Side-chain swaps in a nanobody against mite acyl-coenzyme A thioesterase 13

Target, acyl-coenzyme A thioesterase 13 from Tetranychidae: MSTPVLSVIRTLMKKRIERDNFDKILEKVVITNAGQGKLTAEMIVGQEHSNRSQNIHGGLIATLIDVLSTLALASTDVESSPDLNNFTESASASVQLNVTYIRPVSVGQTLLIECNTLNRGRTMAYLSVDLFNKNDGKLIARGSHTKILFTKTHSE

Starting nanobody: DVQLQESGGGSVQAGGSLTLSCTASGLIFNIKTYGWYRQAPGKERELIATIFRSGTTNYKDSVQGRFIITRDNTGDNTKSTVTLQMNRLKPEDTAVYYCNTLAGEDGSETWGQGTRVTVSS

A model of the two together, with the target as the first chain:
Amino acid sequence: MSTPVLSVIRTLMKKRIERDNFDKILEKVVITNAGQGKLTAEMIVGQEHSNRSQNIHGGLIATLIDVLSTLALASTDVESSPDLNNFTESASASVQLNVTYIRPVSVGQTLLIECNTLNRGRTMAYLSVDLFNKNDGKLIARGSHTKILFTKTHSE
Amino acid sequence: DVQLQESGGGSVQAGGSLTLSCTASGLIFNIKTYGWYRQAPGKERELIATIFRSGTTNYKDSVQGRFIITRDNTGDNTKSTVTLQMNRLKPEDTAVYYCNTLAGEDGSETWGQGTRVTVSS
């Protein structure tokens, strides 16, 4: 079960990277697990990800939170789909993104990203992300992400 | 608050095995990461094994393949057990071993009191 879900989520990520020039900066992200509204990913911080101090750019951390938490949410859509060959991700938009920066991560170190769906209602989803330096195990940032969900059955 | 208590240390001949345990109690639902550190006499404390809430692990090269960290989240929301299975022990593994919470909700850390491991040749 988790392997088919992970495969679909990896395909969604690949499509984002191919279609969206901005999201290409995430091409070195490796999604290692996904399902039940959760997602784990890793990325070695390269020169292209860094600020002038040779640490991961704060704006990139926000992008990781935005994109990867959305894919964690999408795993619930994948799991509720009657046919993975006809899967359609729910349309949604970000209404709040909040980031608390705690520690830097240097070029050459590995970023570990853990995303969770805290609650998915009919019209809103609440997501969280913890980012760690995998090398020393320390928390480097926390994110919260609120999304509005668009459904075709918003009636009566 | 969180309280950490290590156990399972002792003396063993080179090539032997030991299992260390760390019992975490208190407000543990906020803990995202546990780690095992060790400190040999005259040396700085070093992180050797990490386990994240997701189950992802990371190991220092010197213990990779010999040590296994696991996390048991059974039943009791006020207690958790983290273990370190240490195999093929070497005299260089002689140290005091510490359990640590590496990332609380605010990025803070909590340490245990340590358990001594002695590996004789």

The site lay mostly on the target's strands, where hydrophobic Leu112, Phe132 and Leu139 sat among charged Lys38, Glu114, Asp130, Lys138 and Arg142, and took in the loop from Lys134 to Asp136. Numbering is sequential along each chain, not by an antibody scheme. Every structure and binding effect here is a model's prediction, plausible but unmeasured. Each trial was compared with the incumbent, the best design up to then.

Trial 1. T56S was predicted to be strongly deleterious. The binder's Thr56, in CDR2, packed against target Leu112, and serine still did so. Losing threonine's methyl group may have left a poorer hydrophobic fit, though the contacts alone did not explain so large a drop.

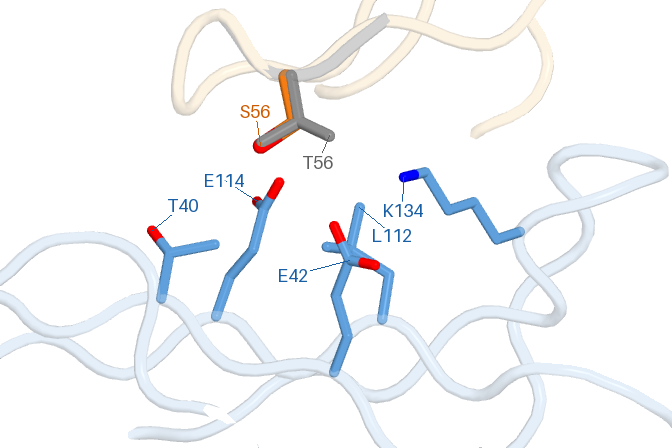
T56S near target Leu112 and Glu114, with the old side chain gray, the new one orange and target residues blue. Here and below, any dashes link polar atoms that lie close in one sampled model; the discussion ignores those that don't recur across predictions.

Trial 2. T56G also came out far behind in the prediction, and the model could not place the binder reliably. Glycine offers target Leu112 no side chain and loosens the backbone. Together with the serine result, this suggested that threonine's branched shape mattered.

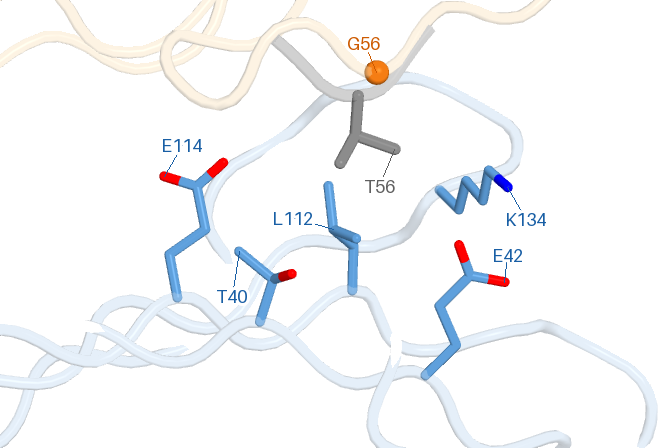
T56G near target Leu112, Glu114 and Lys134.

Trial 3. F52L+L102A was predicted to weaken binding greatly. The binder's Phe52, in CDR2, had rested against target Leu112, Phe132, Lys134 and Gly137, while its CDR3 Leu102 met Gly137. With both side chains shrunk, no dependable pose emerged. Lost hydrophobic packing was a likely cause, but the two swaps could not be separated.

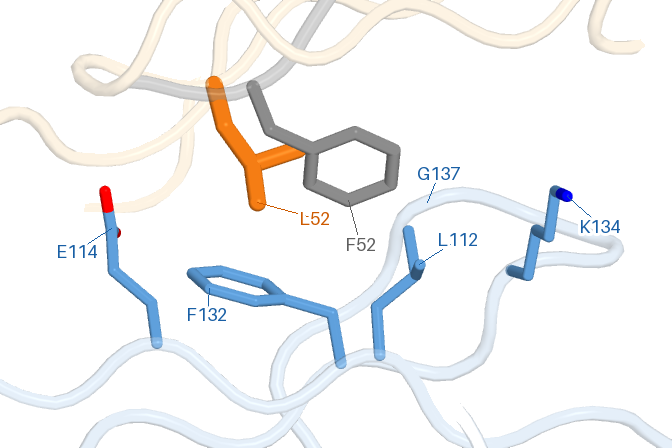
F52L among target Leu112, Phe132, Lys134 and Gly137.

Trial 4. E105P was predicted to be beneficial and became the incumbent. The binder's Glu105, in CDR3, had packed against target Arg142 and formed a salt bridge with it, whereas proline only grazed that residue. The contacts did not account for the gain. Proline may have steadied the loop, and exposed salt bridges often contribute little.

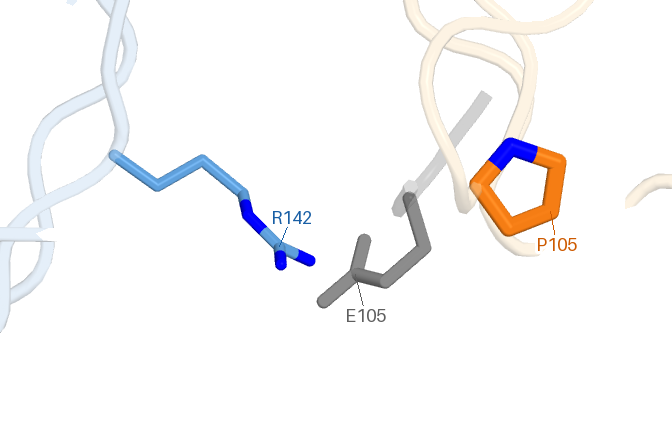
E105P beside target Arg142.

Trial 5. N58W came out behind in the prediction. The binder's Asn58, in CDR2, lay against target Lys134 and hydrogen-bonded to its backbone. Tryptophan lost that bond and merely brushed Lys134 and Asn135, so its bulk apparently bought little at this polar loop. Binder Lys32 also came close to the like-charged target Arg142.

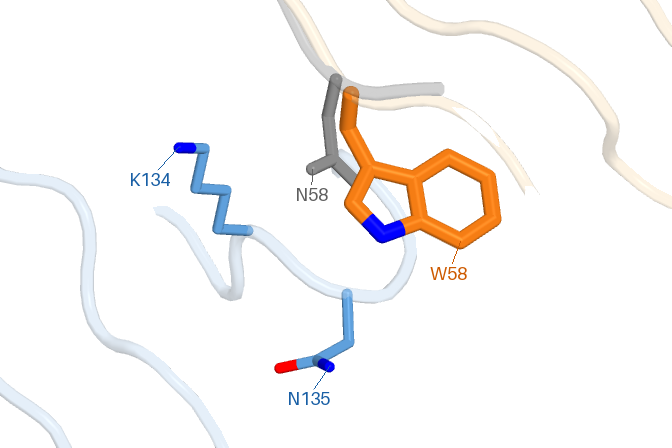
N58W beside target Lys134 and Asn135.

Trial 6. E109W was predicted to be highly deleterious. The binder's Glu109, in CDR3, had formed a salt bridge with target Lys138, which a neutral indole cannot do. The variant's placement was uncertain, so either the missing charge or the added bulk could have been responsible.

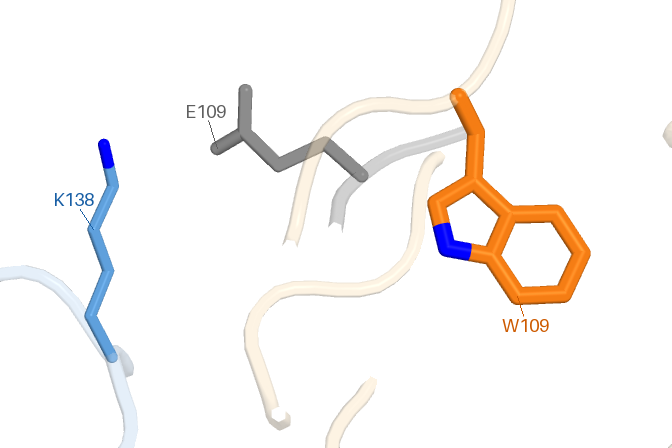
E109W near target Lys138, with the variant laid onto the earlier design's pose.

Trial 7. A103L was predicted to weaken binding. The binder's Ala103, in CDR3, fitted against target Phe132 and Leu139, but leucine kept only Leu139. In CDR1, Thr33 lost its packing and hydrogen bond with target Gly137, while Lys32 left target Leu139 and neared Arg142. The larger side chain seemed to displace its neighbours.

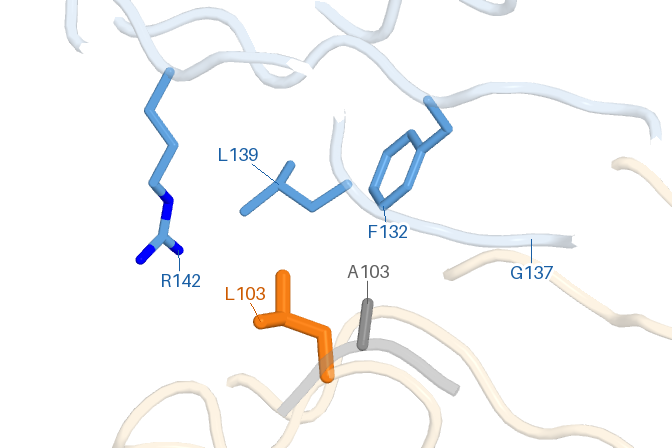
A103L among target Phe132, Gly137, Leu139 and Arg142.

Trial 8. R53N+S54H came out ahead in the prediction and was carried forward. In CDR2, Arg53 had scarcely reached target Glu114, while Ser54 packed against it and hydrogen-bonded to it. Both new residues bonded to Glu114 through their backbones. His54 also packed against target Lys38 and Glu114 and hydrogen-bonded to Thr40 and Asn116. A ring that can donate and accept hydrogen bonds suits such a polar patch, but this trial could not credit either swap alone.

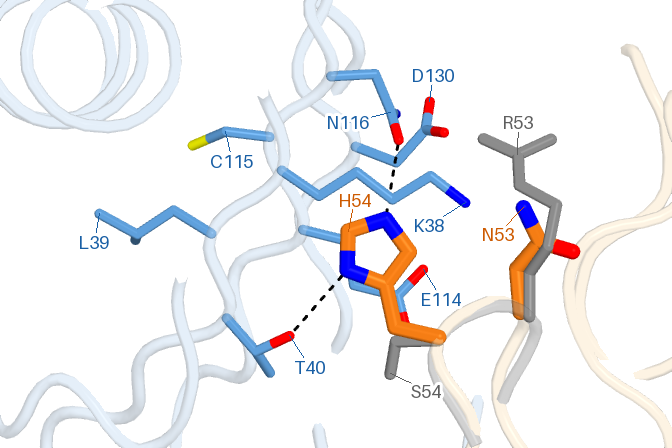
R53N+S54H beside target Lys38, Thr40, Glu114 and Asn116.

Trial 9. H54K was predicted to be deleterious. Lysine kept histidine's contacts with target Glu114 and Asn116, but lost Thr40 and brought a positive charge close to Lys38, a plausible source of repulsion. The binder also lost the Asn53 backbone bond to Glu114 and the packing of Lys32 against target Asp130.

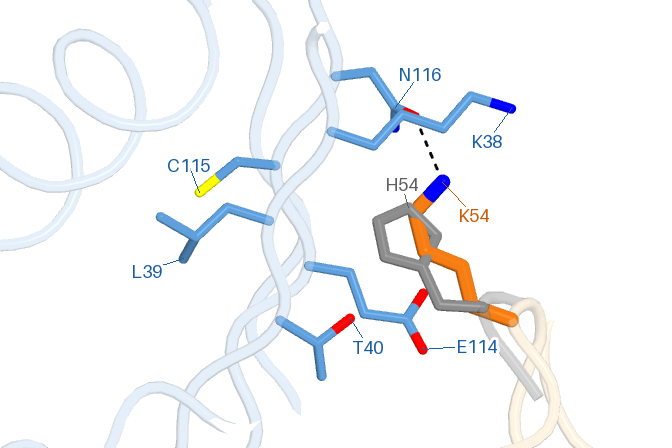
H54K near target Lys38, Thr40, Glu114 and Asn116.

Trial 10. H54S+P105E was predicted to be neutral, and the incumbent stayed. Serine gave up target Lys38 and Asn116 but packed against Thr40 and Glu114 and hydrogen-bonded to the latter, while binder Asn53 lost its backbone bond. Glu105 leaned on target Arg142 without regaining the salt bridge. Restoring both starting residues thus had little net effect.

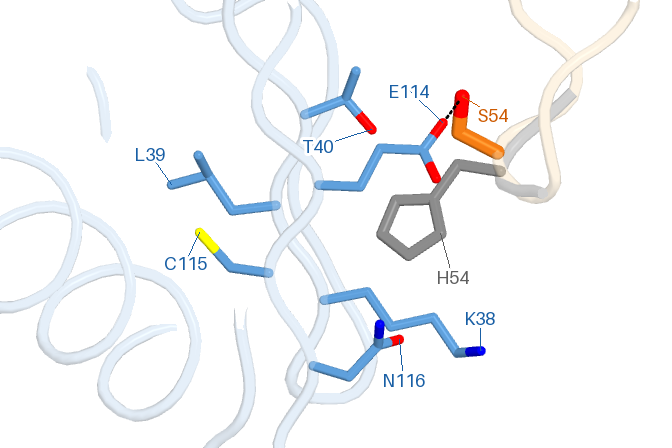
H54S near target Lys38, Thr40, Glu114 and Asn116.

Trial 11. K32N+H54K fell far behind in the prediction. The binder's Lys32 had packed against target Asp130 and Phe132, with a salt bridge to Asp130. Asparagine instead hydrogen-bonded to target Arg142, and Lys54 took over Asp130. CDR2 gained contacts in a shifted pose, but binder Phe52 lost target Lys134 and binder Glu109 lost its bridge to Lys138. Since H54K alone had cost less, K32N probably added to the damage.

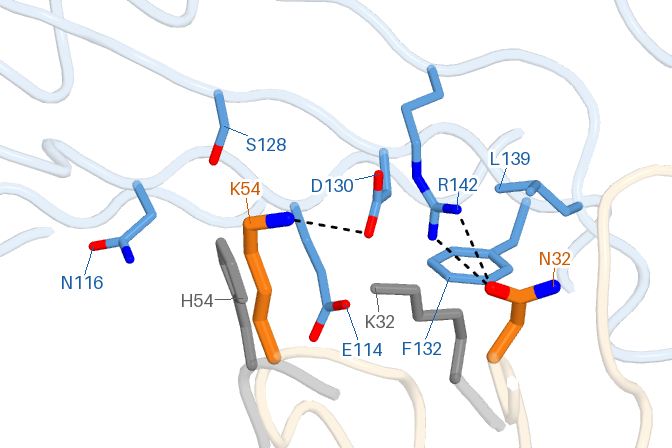
K32N+H54K near target Glu114, Asp130, Phe132 and Arg142, with the old binder laid onto the new pose.

Trial 12. N30E+K32D left predicted binding about the same and was not kept. Binder position 30, in CDR1, made no lasting contact before or after. Asp32 sat near the like-charged target Asp130, but still packed against Phe132 and formed a salt bridge with Arg142. The binder's Gly104 backbone also bonded to Arg142, and its His54 reached target Cys115. One charged partner may simply have replaced the other.

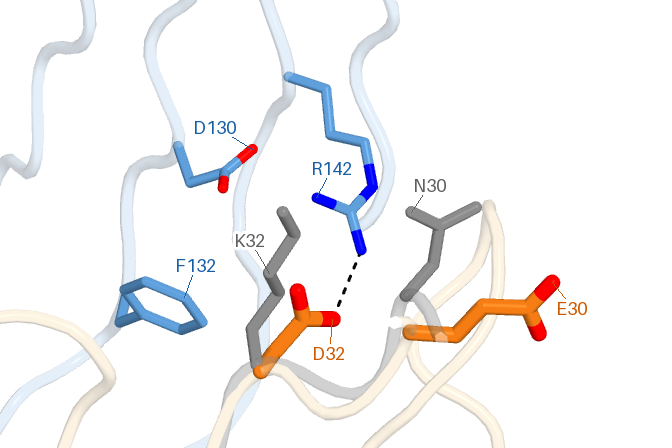
N30E+K32D with target Asp130, Phe132 and Arg142.

Trial 13. F52E+E109A was predicted to weaken binding severely, and no trustworthy pose was found. The pair put a carboxylate where the binder's ring had covered target Leu112 and Phe132, and removed the charge that paired with target Lys138. Either change could plausibly have been costly.

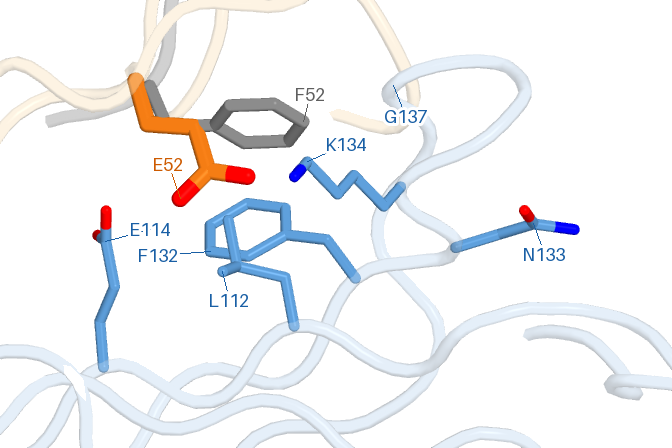
F52E near target Leu112, Phe132 and Lys134, with the variant laid onto the earlier design's pose.

Trial 14. H54S alone was neutral in the prediction and was not adopted. Serine again traded histidine's wider reach for packing against target Thr40 and hydrogen bonds to Glu114. This suggested that R53N supplied much of the gain in trial 8, although the contacts did not show how, since Asn53 lost its backbone bond here. The similar result in trial 10 implied that proline at binder position 105 mattered little in this setting.

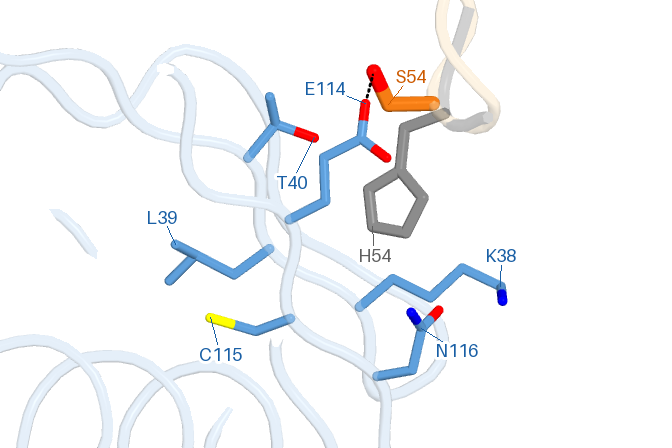
H54S beside target Lys38, Thr40, Glu114 and Asn116.

Trial 15. L102T was predicted to strengthen binding and gave the new incumbent. The binder's Leu102 by then only skimmed target Gly137, Lys138 and Leu139, and threonine just brushed Gly137. Nearby, binder Pro105 now packed against target Arg142. A smaller, more polar residue may have let CDR3 settle closer, making the benefit indirect.

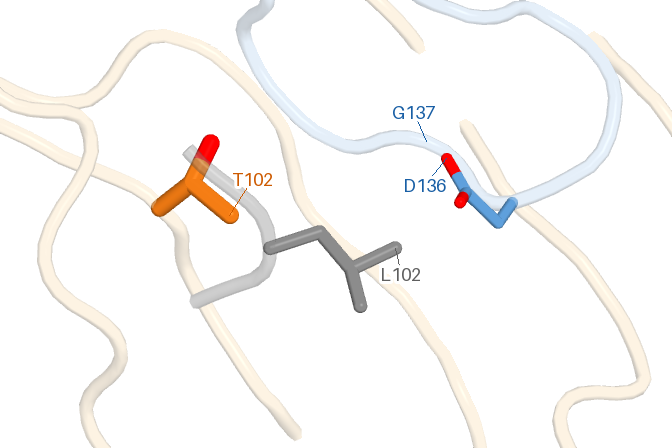
L102T near target Asp136 and Gly137.

Trial 16. D106E was predicted to be neutral, so aspartate remained. At this CDR3 position it had only glancing contact with target Ile102 and Leu139. Glutamate kept the charge and added a faint touch on target Arg103, its extra length apparently finding no firm partner.

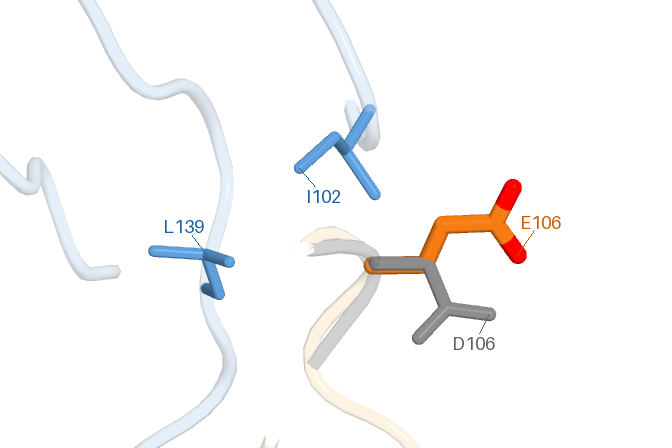
D106E near target Ile102 and Leu139.

Trial 17. H54T was strongly deleterious in the prediction. Threonine packed against and hydrogen-bonded to target Glu114, but lost histidine's contacts with Lys38, Thr40, Cys115 and Asn116. Binder Asn53 let go of Glu114, and binder Pro105 left target Arg142 as Lys32 approached it, although Thr33 regained a bond to target Gly137. Because serine had been tolerated earlier, threonine's branching was a likelier culprit than small size.

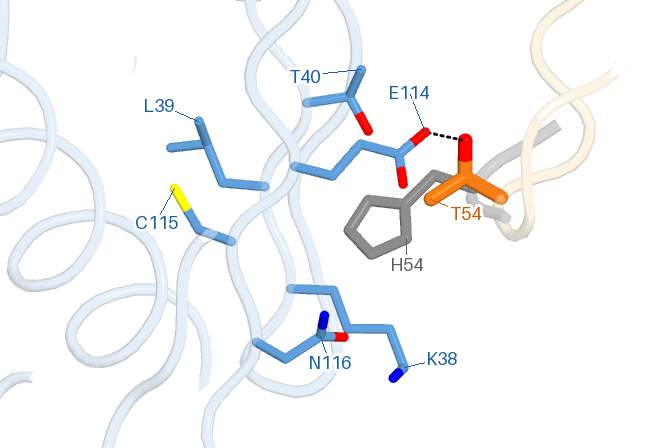
H54T near target Lys38, Thr40, Glu114 and Asn116.

Trial 18. T33G+H54S came out far behind in the prediction. The binder's Thr33 had packed against target Phe132, whereas glycine held no contact, and Ser54 engaged only target Glu114. Binder Lys32 lost target Leu139 and drew near Arg142, which Pro105 no longer packed against. New CDR3 contacts with target Gly137 and Arg103 did not compensate. Suspicion fell on T33G, though H54S had been neutral only before L102T was added.

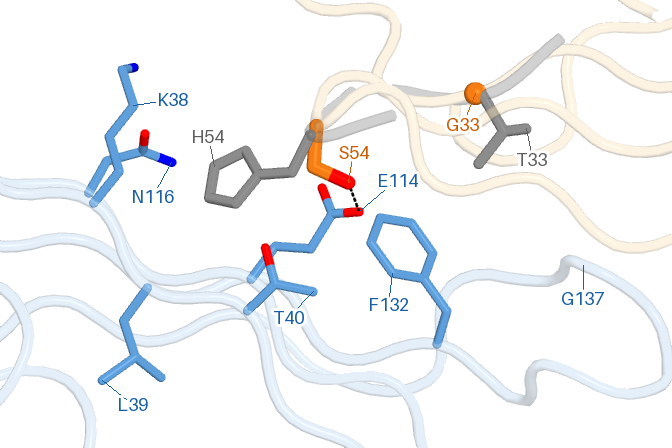
T33G+H54S with target Thr40, Glu114, Phe132 and Gly137.

The best design carried R53N+S54H+L102T+E105P and came out far ahead of the start in the prediction, with a confidently modelled interface.

Final nanobody: DVQLQESGGGSVQAGGSLTLSCTASGLIFNIKTYGWYRQAPGKERELIATIFNHGTTNYKDSVQGRFIITRDNTGDNTKSTVTLQMNRLKPEDTAVYYCNTTAGPDGSETWGQGTRVTVSS

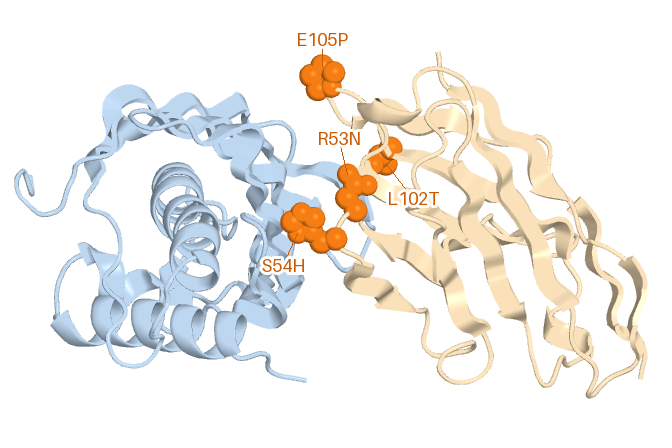
The whole final complex, with the target pale blue, the binder pale orange and side chains that differ from the start as orange spheres.

Against this target, the predictions favored a hydrophobic centre with polar partners around it. The binder's Phe52 covered target Leu112 and Phe132, flanked by Thr56 on Leu112 and Thr33 on Phe132, and every design that replaced one of these binder residues fell far behind, though only position 56 was tested alone. Around them, the favored arrangement had binder Asn58 bonding to the target Lys134 backbone, acidic Glu109 facing target Lys138, and a charged residue at 32, where lysine paired with target Asp130.

Near target Glu114, the predictions favored binder Asn53 with histidine at 54, or serine in some settings. In CDR3 they favored compact Thr102 and Ala103, with Pro105 against target Arg142, though proline's advantage depended on context. They argued against trimming the binder's central side chains, adding bulk at 58, 103 or 109, and placing lysine or threonine at 54.